The target is 6-pyruvoyltetrahydropterin/6-carboxytetrahydropterin synthase, and the starting design is a 94-residue minibinder.

Target sequence: MTDHSYELTVRRSFIAQHFLTVPDPGAEGDPHSHQYTVEVRFGGSELGEYGYLVDIDAVEAILDDLEGRYRDQLLNELPEFDGQNPSVERFARLFGDRVEQALTDPTPDHLQIRMWEDEVSWASHSRSLGT

Starting design: RKIYSFRIKFDENGKVESYEVDSDYEIYSEKRLDKFKAIFSSKEEAEEIFEEIKKEFSDDIDKARFIPHYEGKKTYDHLLIIFNNEDALKKFLQ

Modelled complex:
């Protein structure tokens, strides 16, 4: 368990489409859309030179790009899903992969993605940064 | 990666609830969107016109879908058109 006393969180919402690839999926086996909400949480035990955990303008730019990648797309067709069932758990991890890949700020040491496809339930993925 | 899209949201009864246009630029006016409310008064009309739009704008459209949207336990239909570029979206909105 990483001890991080500083946290910064940014949220985005967007509509995207998917279909379930599980056995006997019912109506959800046909393409349909959800409004996804993603919560991007950075953590760290220290602040940078100017007292920031992360440059929020840089984070917003990353999220603008990722929203543009997923908004209105059929998730099943995107290469990172690799033909696998596009569950919110998988989406949370894949979203986090791209956030980590785009982030150049070395200060945060932890990233958590929380993803909803409805109002009540979410899945999350956590990772250490800078290893 | 920019998306240029037009979306119609329908309610549970098949009536038009709202319209949405996604662009990185302000390329249209609210008056143009109000014209689309007048054109699409029901799901049945939208299905007929959707096929005509796909035919007329086939060179401008990347993807077009008329599929269910799930919001908790409620299901609505969305009509979605994704255009190849900003000029294609502008042409459609004229």
């Amino acid at each position: 368990m990483t001890d991080h006393s500083y946290e910064l969180t940014v949220r985005r919402s967007f509509i995207a489409q998917h279909f379930l690839t599980v056995p006997d999926p019912g109506a959800e086996g046909d393409p349909h859309s959800h409004q996804y909400t993603v919560e991007v949480r950075f953590g760290g035990s220290e602040l940078g030179e100017y007292g920031y955990l992360v440059d929020i303008d840089a984070v917003e730019a990353i999220l603008d790009d990722l929203e543009g990648r997923y908004r209105d797309q059929l998730l099943n067709e995107l290469p990172e899903f690799d033909g696998q069932n596009p569950s919110v758990e998988r989406f949370a991890r894949l979203f986090g992969d791209r956030v980590e890949q785009a982030l150049t700020d070395p200060t945060p040491d932890h990233l958590q993605i929380r993803m909803w496809e409805d109002e009540v339930s979410w899945a999350s993925h956590s990772r250490s940064l800078g290893t | 990666r920019k998306i240029y899209s037009f979306r119609i949201k329908f309610d549970e009864n098949g009536k038009v609830e709202s319209y949405e246009v996604d662009s990185d630029y302000e390329i249209y006016s609210e008056k143009r969107l109000d014209k689309f409310k007048a054109i699409f008064s029901s799901k049945e009309e939208a299905e007929e016109i959707f096929e005509e739009i796909k035919k007329e704008f086939s060179d401008d459209i990347d993807k077009a879908r008329f599929i269910p949207h799930y919001e908790g336990k409620k299901t609505y239909d969305h009509l979605l058109i994704i255009f190849n570029n900003e000029d294609a979206l502008k042409k459609f909105l004229q």

The binder's third strand lies along a target strand, with binder P68 and Y70 making backbone hydrogen bonds to target S33. Around this pairing, binder I67, H69 and Y70 cover a surface that includes target I15, Q17, H32 and H34. Nearby, binder S5, R7, D22, L80 and I82 gather around the target loop bearing R71 and D72, while binder K63 and R65 form salt bridges with target E77. All structures and outcomes here come from computer prediction, and none from experiment. Swaps always refer to the binder, and the starting design is the first running best.

## Variant 1

R7E+E71T is expected to reduce affinity sharply. Binder R7 rests against target I15 and forms a salt bridge with target D72, whereas binder E71 has no regular partner. The variant has no reliable placement. Charge reversal beside target D72 is the likely cause, though the swaps are not separated.

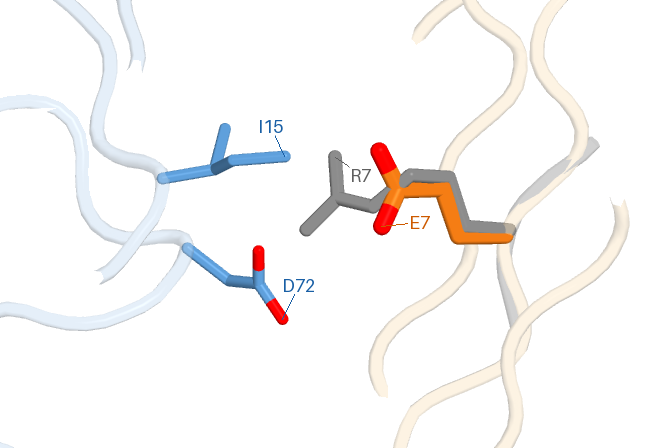
R7E overlaid on the earlier pose near target I15 and D72, with the old side chain gray, the new one orange and target residues blue. Throughout, dashed lines are the polar contacts of just the one model drawn; the description keeps to bonds found in a majority of the models.

## Variant 2

I3P+I67F leaves predicted binding about the same. Proline brings the binder's loop against target R71, which isoleucine only grazes. On the third strand, phenylalanine keeps contact with target Q17 and H32 but loses P31. Small gains and losses may cancel.

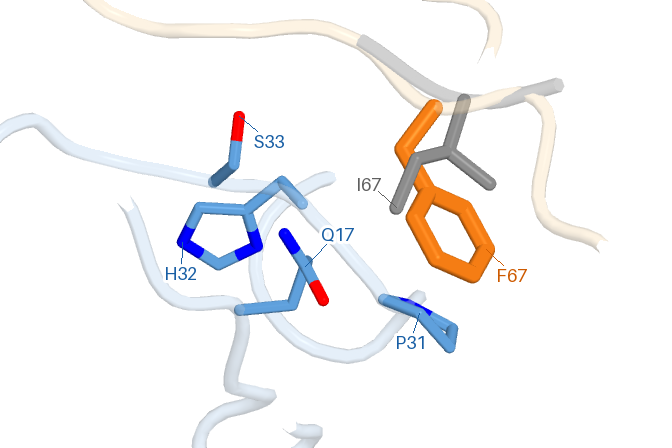
I67F with target Q17, P31, H32 and S33.

## Variant 3

With R1G+K31I, expected affinity hardly moves. Binder R1 only skims the target, and binder position 31, on a helix, makes no lasting contact before or after. Neither original side chain appears important here.

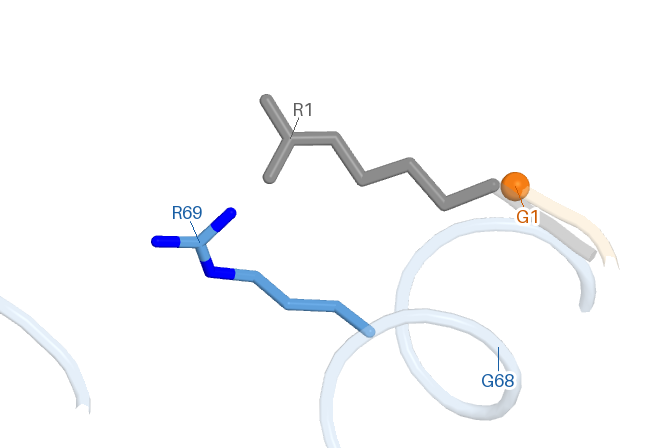
R1G with target G68 and R69.

## Variant 4

Predicted binding is much weaker for L80A+I82N. Both original residues, on the binder's fourth strand, lean on target D72, and the variant has no dependable pose. Losing their hydrophobic bulk may loosen the interface or the binder's own fold.

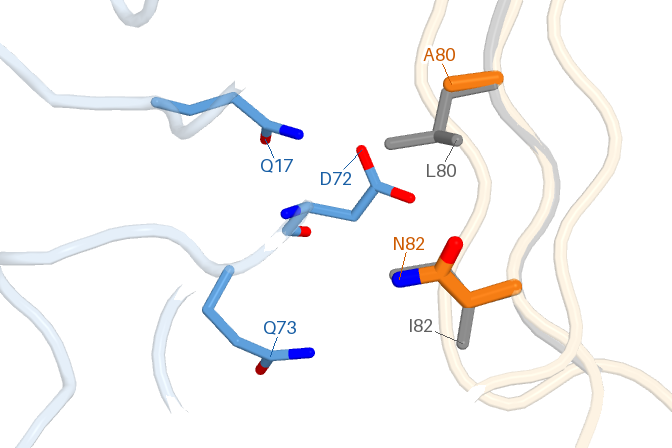
L80A+I82N overlaid on the earlier pose near target Q17, D72 and Q73.

## Variant 5

G72N+I82R is expected to reduce affinity. Binder G72 sits in a loop that brushes target D118 and E119, and binder I82 touches target D72. Although arginine could complement that aspartate, no trustworthy pose emerges. Its length, or the loss of a flexible glycine, may be responsible.

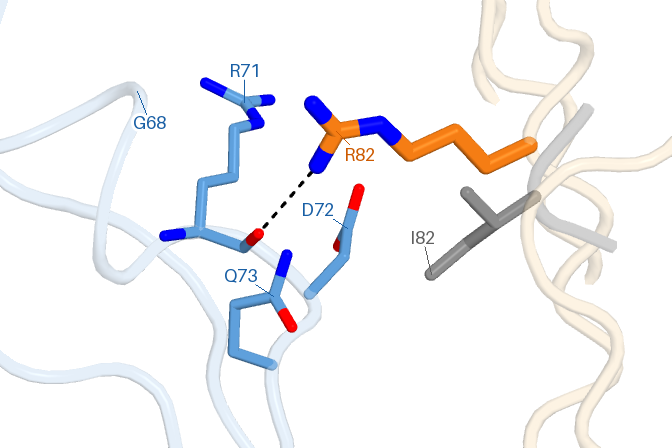
I82R with target G68, R71, D72 and Q73.

## Variant 6

R1K+L80K makes predicted binding far weaker, and the binder's position becomes uncertain. The first swap conserves charge at a peripheral site that has already tolerated glycine. Suspicion therefore falls on L80K, which replaces the leucine against target D72 with a long, charged side chain.

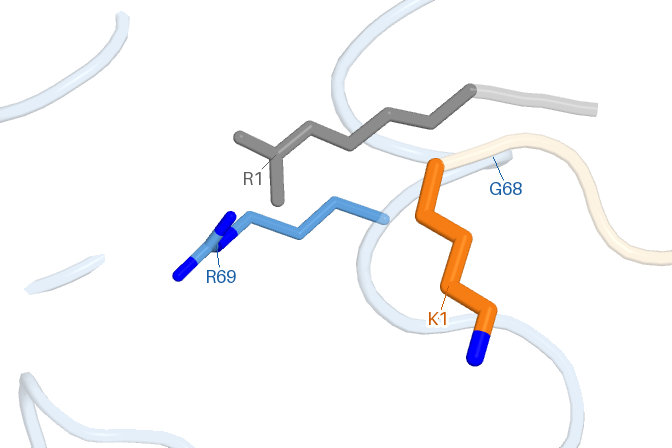
R1K overlaid on the earlier pose near target G68 and R69.

## Variant 7

R1E+L80N has little effect on expected affinity. Binder E1 gains a salt bridge with target R69, while binder N80 stays against target D72 and hydrogen-bonds to target Q17. Binder H69 loses touch with target I15, which may offset these gains. Position 80 can thus accept a polar residue close to leucine in size, at least in this pairing.

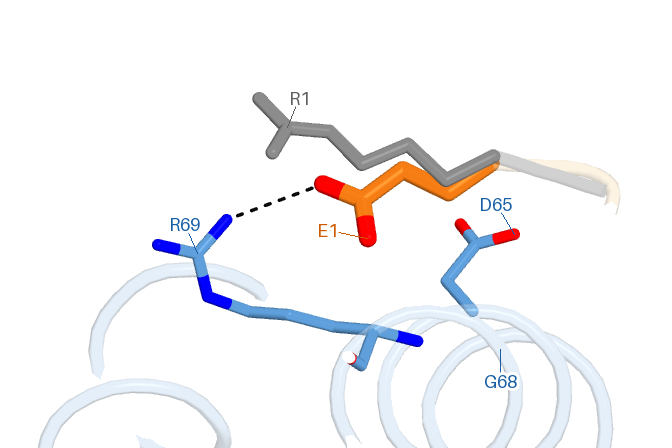
R1E with target D65, G68 and R69.

## Variant 8

D22Q+F40I is expected to enhance affinity and becomes the running best. Binder D22, on the second strand, forms a salt bridge with target R71 but also lies near the like charge of target D72. Neutral glutamine hydrogen-bonds to the arginine without that repulsion, a plausible source of the gain. Binder R7 also takes over from binder R65 in bonding to target Q17. Position 40 stays off the interface, although an indirect contribution remains possible.

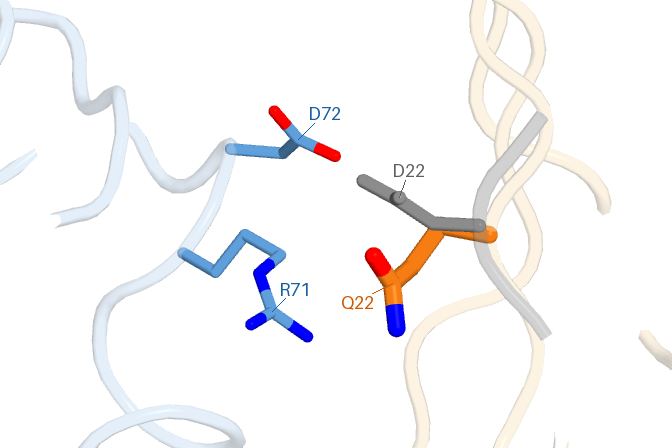
D22Q with target R71 and D72.

## Variant 9

For F36L+I67V, predicted binding is weaker than for the running best. The shorter valine still touches target P31 and H32 but no longer reaches Q17, and binder R7 loses its hydrogen bond to that glutamine. This suggests an underfilled site, though the helix swap at 36, away from the target, could affect the fold.

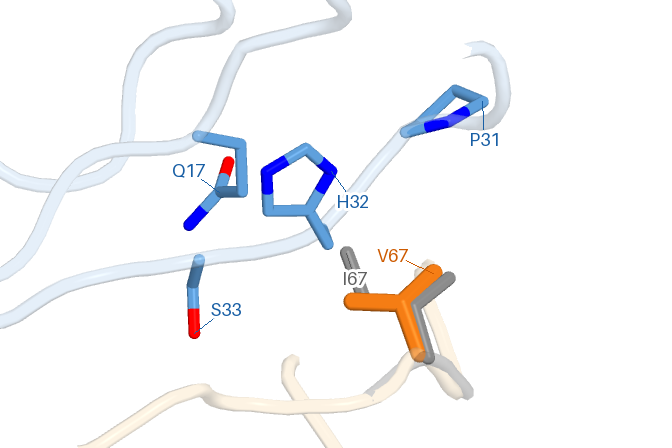
I67V with target Q17, P31, H32 and S33.

## Variant 10

A large drop in affinity is predicted for Q22K+I67Y, which finds no convincing placement. Lysine puts a positive charge where glutamine bonds to target R71, and tyrosine adds bulk where isoleucine fits against target Q17, P31 and H32. Repulsion, crowding or both could be responsible.

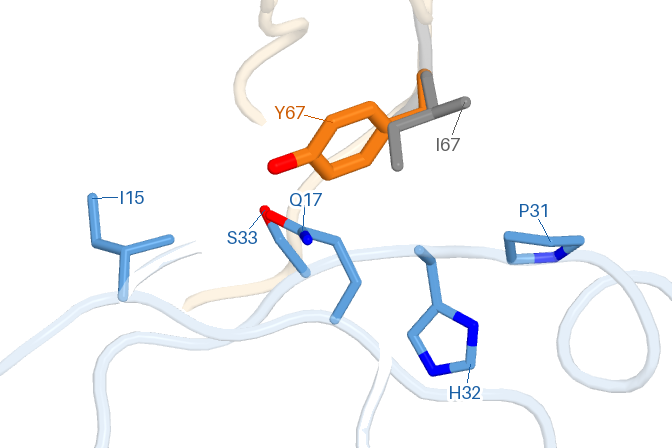
I67Y overlaid on the earlier pose near target I15, Q17, P31, H32 and S33.

## Variant 11

I3T+E48K leaves expected affinity essentially unchanged. Threonine gives up isoleucine's contact with target D72, and helix position 48 has no target partner either way. Binder R65 replaces binder R7 in bonding to target Q17, so that exchange need not be costly.

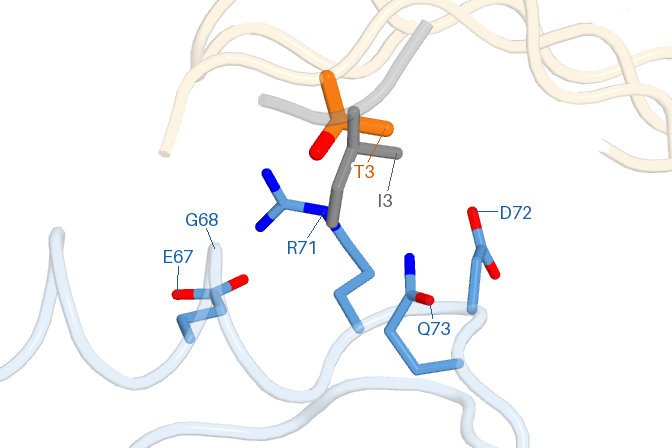
I3T with target G68, R71, D72 and Q73.

## Variant 12

I67W+H78A is expected to reduce affinity greatly, and no credible pose is found. Tryptophan may be too large for isoleucine's place beside target Q17, P31 and H32. Binder H78 only lightly contacts target I15 and S33, but its loss could also matter.

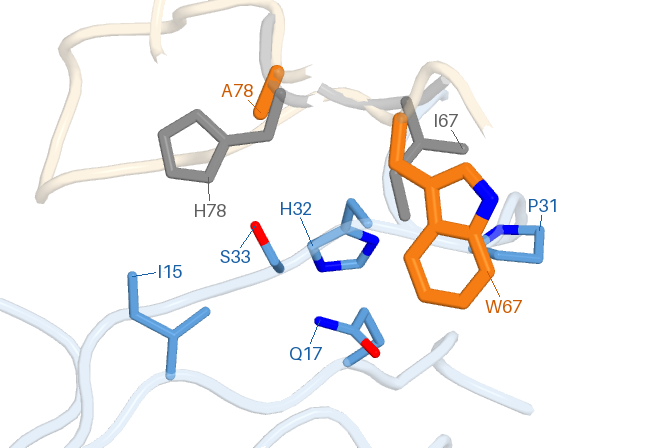
I67W+H78A with target I15, Q17, P31, H32 and S33.

## Variant 13

Predicted binding weakens with I67V+P68V. Binder V68 preserves the backbone bond to target S33, but binder V67 shifts from target P31 toward S33, and binder H69 no longer nestles against that serine. The strand pairing survives, apparently with a poorer side-chain fit.

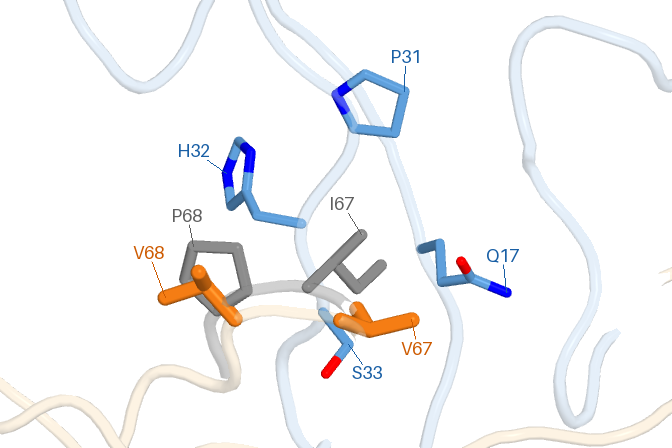
I67V+P68V with target Q17, P31, H32 and S33.

## Variant 14

I3E+P68V also lowers expected affinity. Glutamate loses isoleucine's contact with target D72, perhaps through repulsion. The backbone bond at position 68 persists, yet binder I67 lets go of target P31. Both P68V variants lose that contact, hinting that proline helps shape the strand, though neither tests it alone.

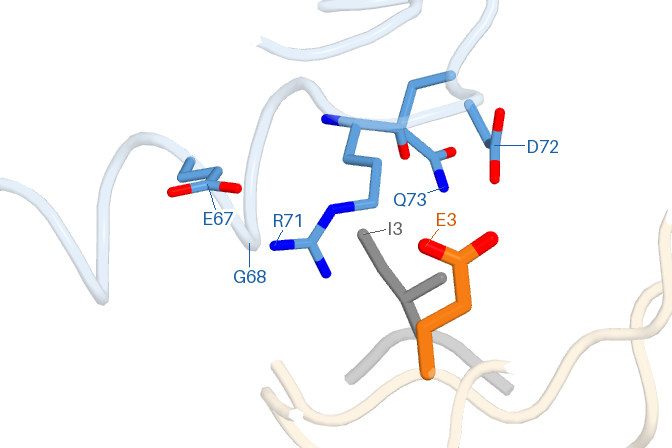
I3E with target G68, R71, D72 and Q73.

## Variant 15

With Q22N+R32K, predicted binding is stronger, and this variant becomes the running best. Asparagine hydrogen-bonds to both target R71 and D72, where glutamine bonds only to the arginine. The backbones of binder V21 and R1 gain bonds to target R71 and Q73, respectively, and binder P68 meets target H32, while binder L80 and I82 ease away from target D72. The shorter amide probably seats the loop better. R32K makes no direct contact, but its share is not isolated.

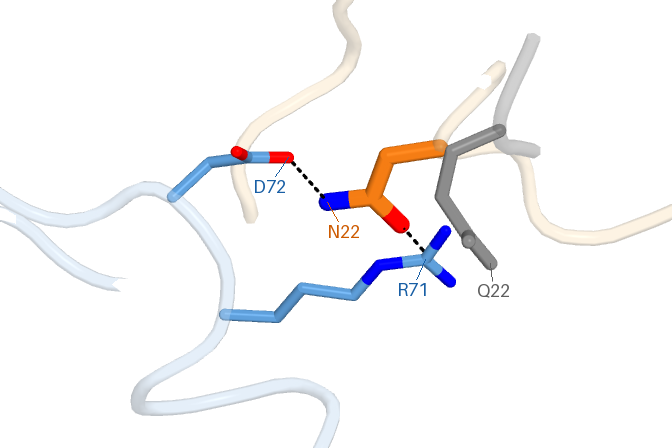
Q22N with target R71 and D72.

## Variant 16

Y70I+L80V is expected to reduce affinity substantially. Binder I70 retains the backbone pairing and touches target H32 and H34, but lacks tyrosine's reach to target E28. Binder V80 settles against target D72, while binder R1, I3 and R7 lose interactions with target Q73, D72 and Q17, respectively. The missing ring and this wider shift may both contribute.

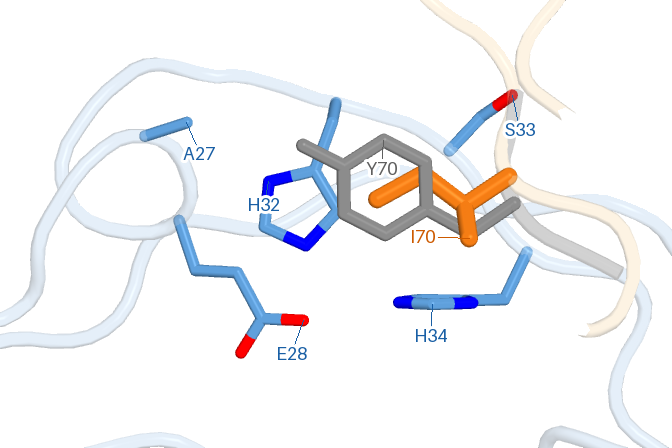
Y70I with target A27, E28, H32, S33 and H34.

## Variant 17

I3S+I67M gives weaker predicted binding. Serine hydrogen-bonds to target D72 in place of isoleucine's contact with D72 and Q73, and methionine misses target P31. The bonds from binder R1 to target Q73, binder V21 to target R71 and binder N22 to target D72 disappear, probably outweighing the new one.

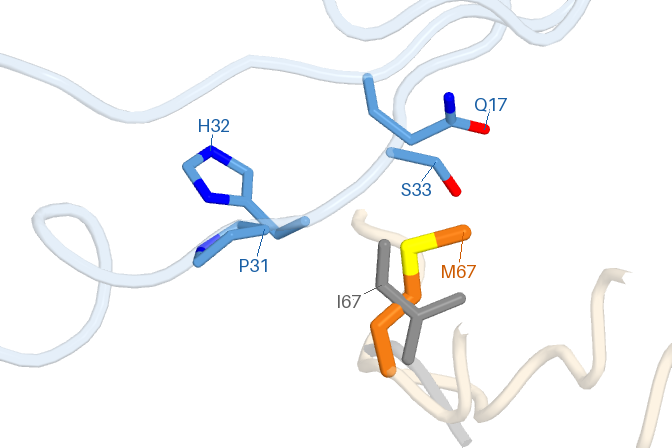
I67M with target Q17, P31, H32 and S33.

## Variant 18

Expected affinity falls with E20Y+K63N. Tyrosine lies against target R71 and hydrogen-bonds to it, but forfeits glutamate's salt bridge, and binder N22 loses its bond to target D72. Binder K63 by now only grazes target E77, so the change on the second strand seems the likelier cause.

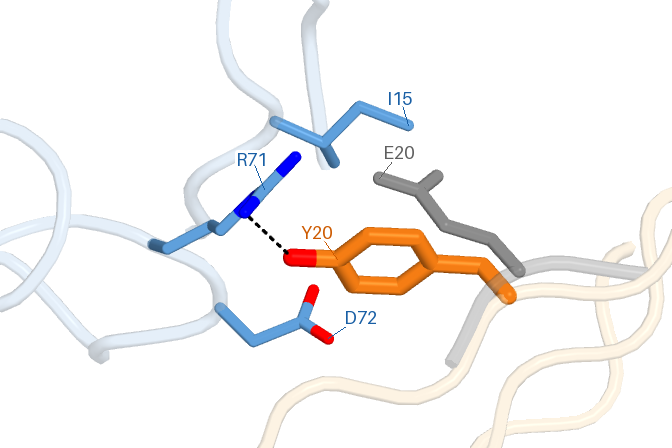
E20Y with target I15, R71 and D72.

## Variant 19

Predicted binding is far weaker for Y70W+L80Y. Binder W70 keeps tyrosine's contacts and adds target A27, while binder Y80 spreads across target I15, Q17 and D72 and bonds to S33. Yet binder R1, I3 and R7 lose the same interactions as in variant 16. The larger rings may push the binder out of position, although contacts alone do not explain so large a drop.

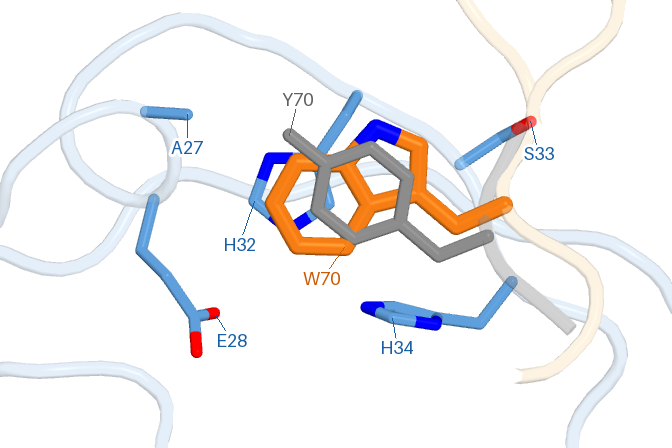
Y70W with target A27, E28, H32, S33 and H34.

## The final design

The overall best is variant 15, which differs from the start by D22N+R32K+F40I. Its predicted binding is much stronger than the starting design's, and its interface is modelled with confidence.

Final sequence: RKIYSFRIKFDENGKVESYEVNSDYEIYSEKKLDKFKAIISSKEEAEEIFEEIKKEFSDDIDKARFIPHYEGKKTYDHLLIIFNNEDALKKFLQ

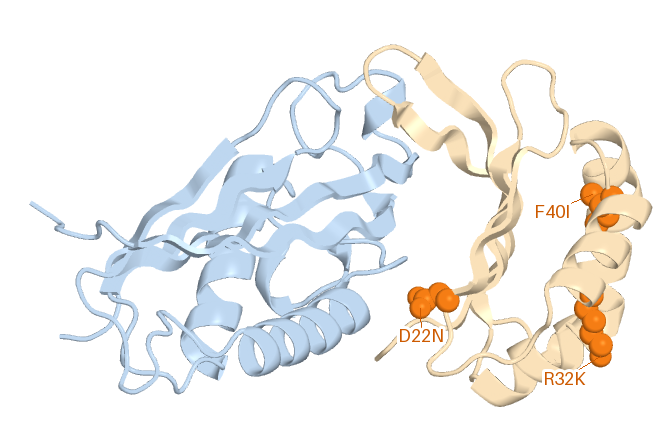
The final complex, with the target pale blue, the binder pale orange and side chains that differ from the start as orange spheres.

The predictions favor a binder that pairs a strand with target S33 and holds the target's R71–D72 loop. Along that strand, they favor isoleucine at 67 against target Q17, P31 and H32, proline at 68, and tyrosine at 70 spanning target E28, H32 and H34. Binder H69, never varied, bonds to target S33 between them. Phenylalanine is tolerated at 67, but variants with valine, methionine, tyrosine or tryptophan there all fare worse.

At the loop, the favored arrangement is a short, neutral amide at binder position 22 that bonds to both of the target's opposite charges. It is flanked by binder E20, facing target R71, and binder S5 and R7, facing target D72. Binder positions 1 and 3 are more forgiving, and leucine and isoleucine remain the safest choices at 80 and 82.

Since every swap is tested in a pair, these preferences are inferences. They argue against an acid at binder position 7, lysine at 22 or 80, and large rings that add contacts at the expense of the hydrogen bonds already in place.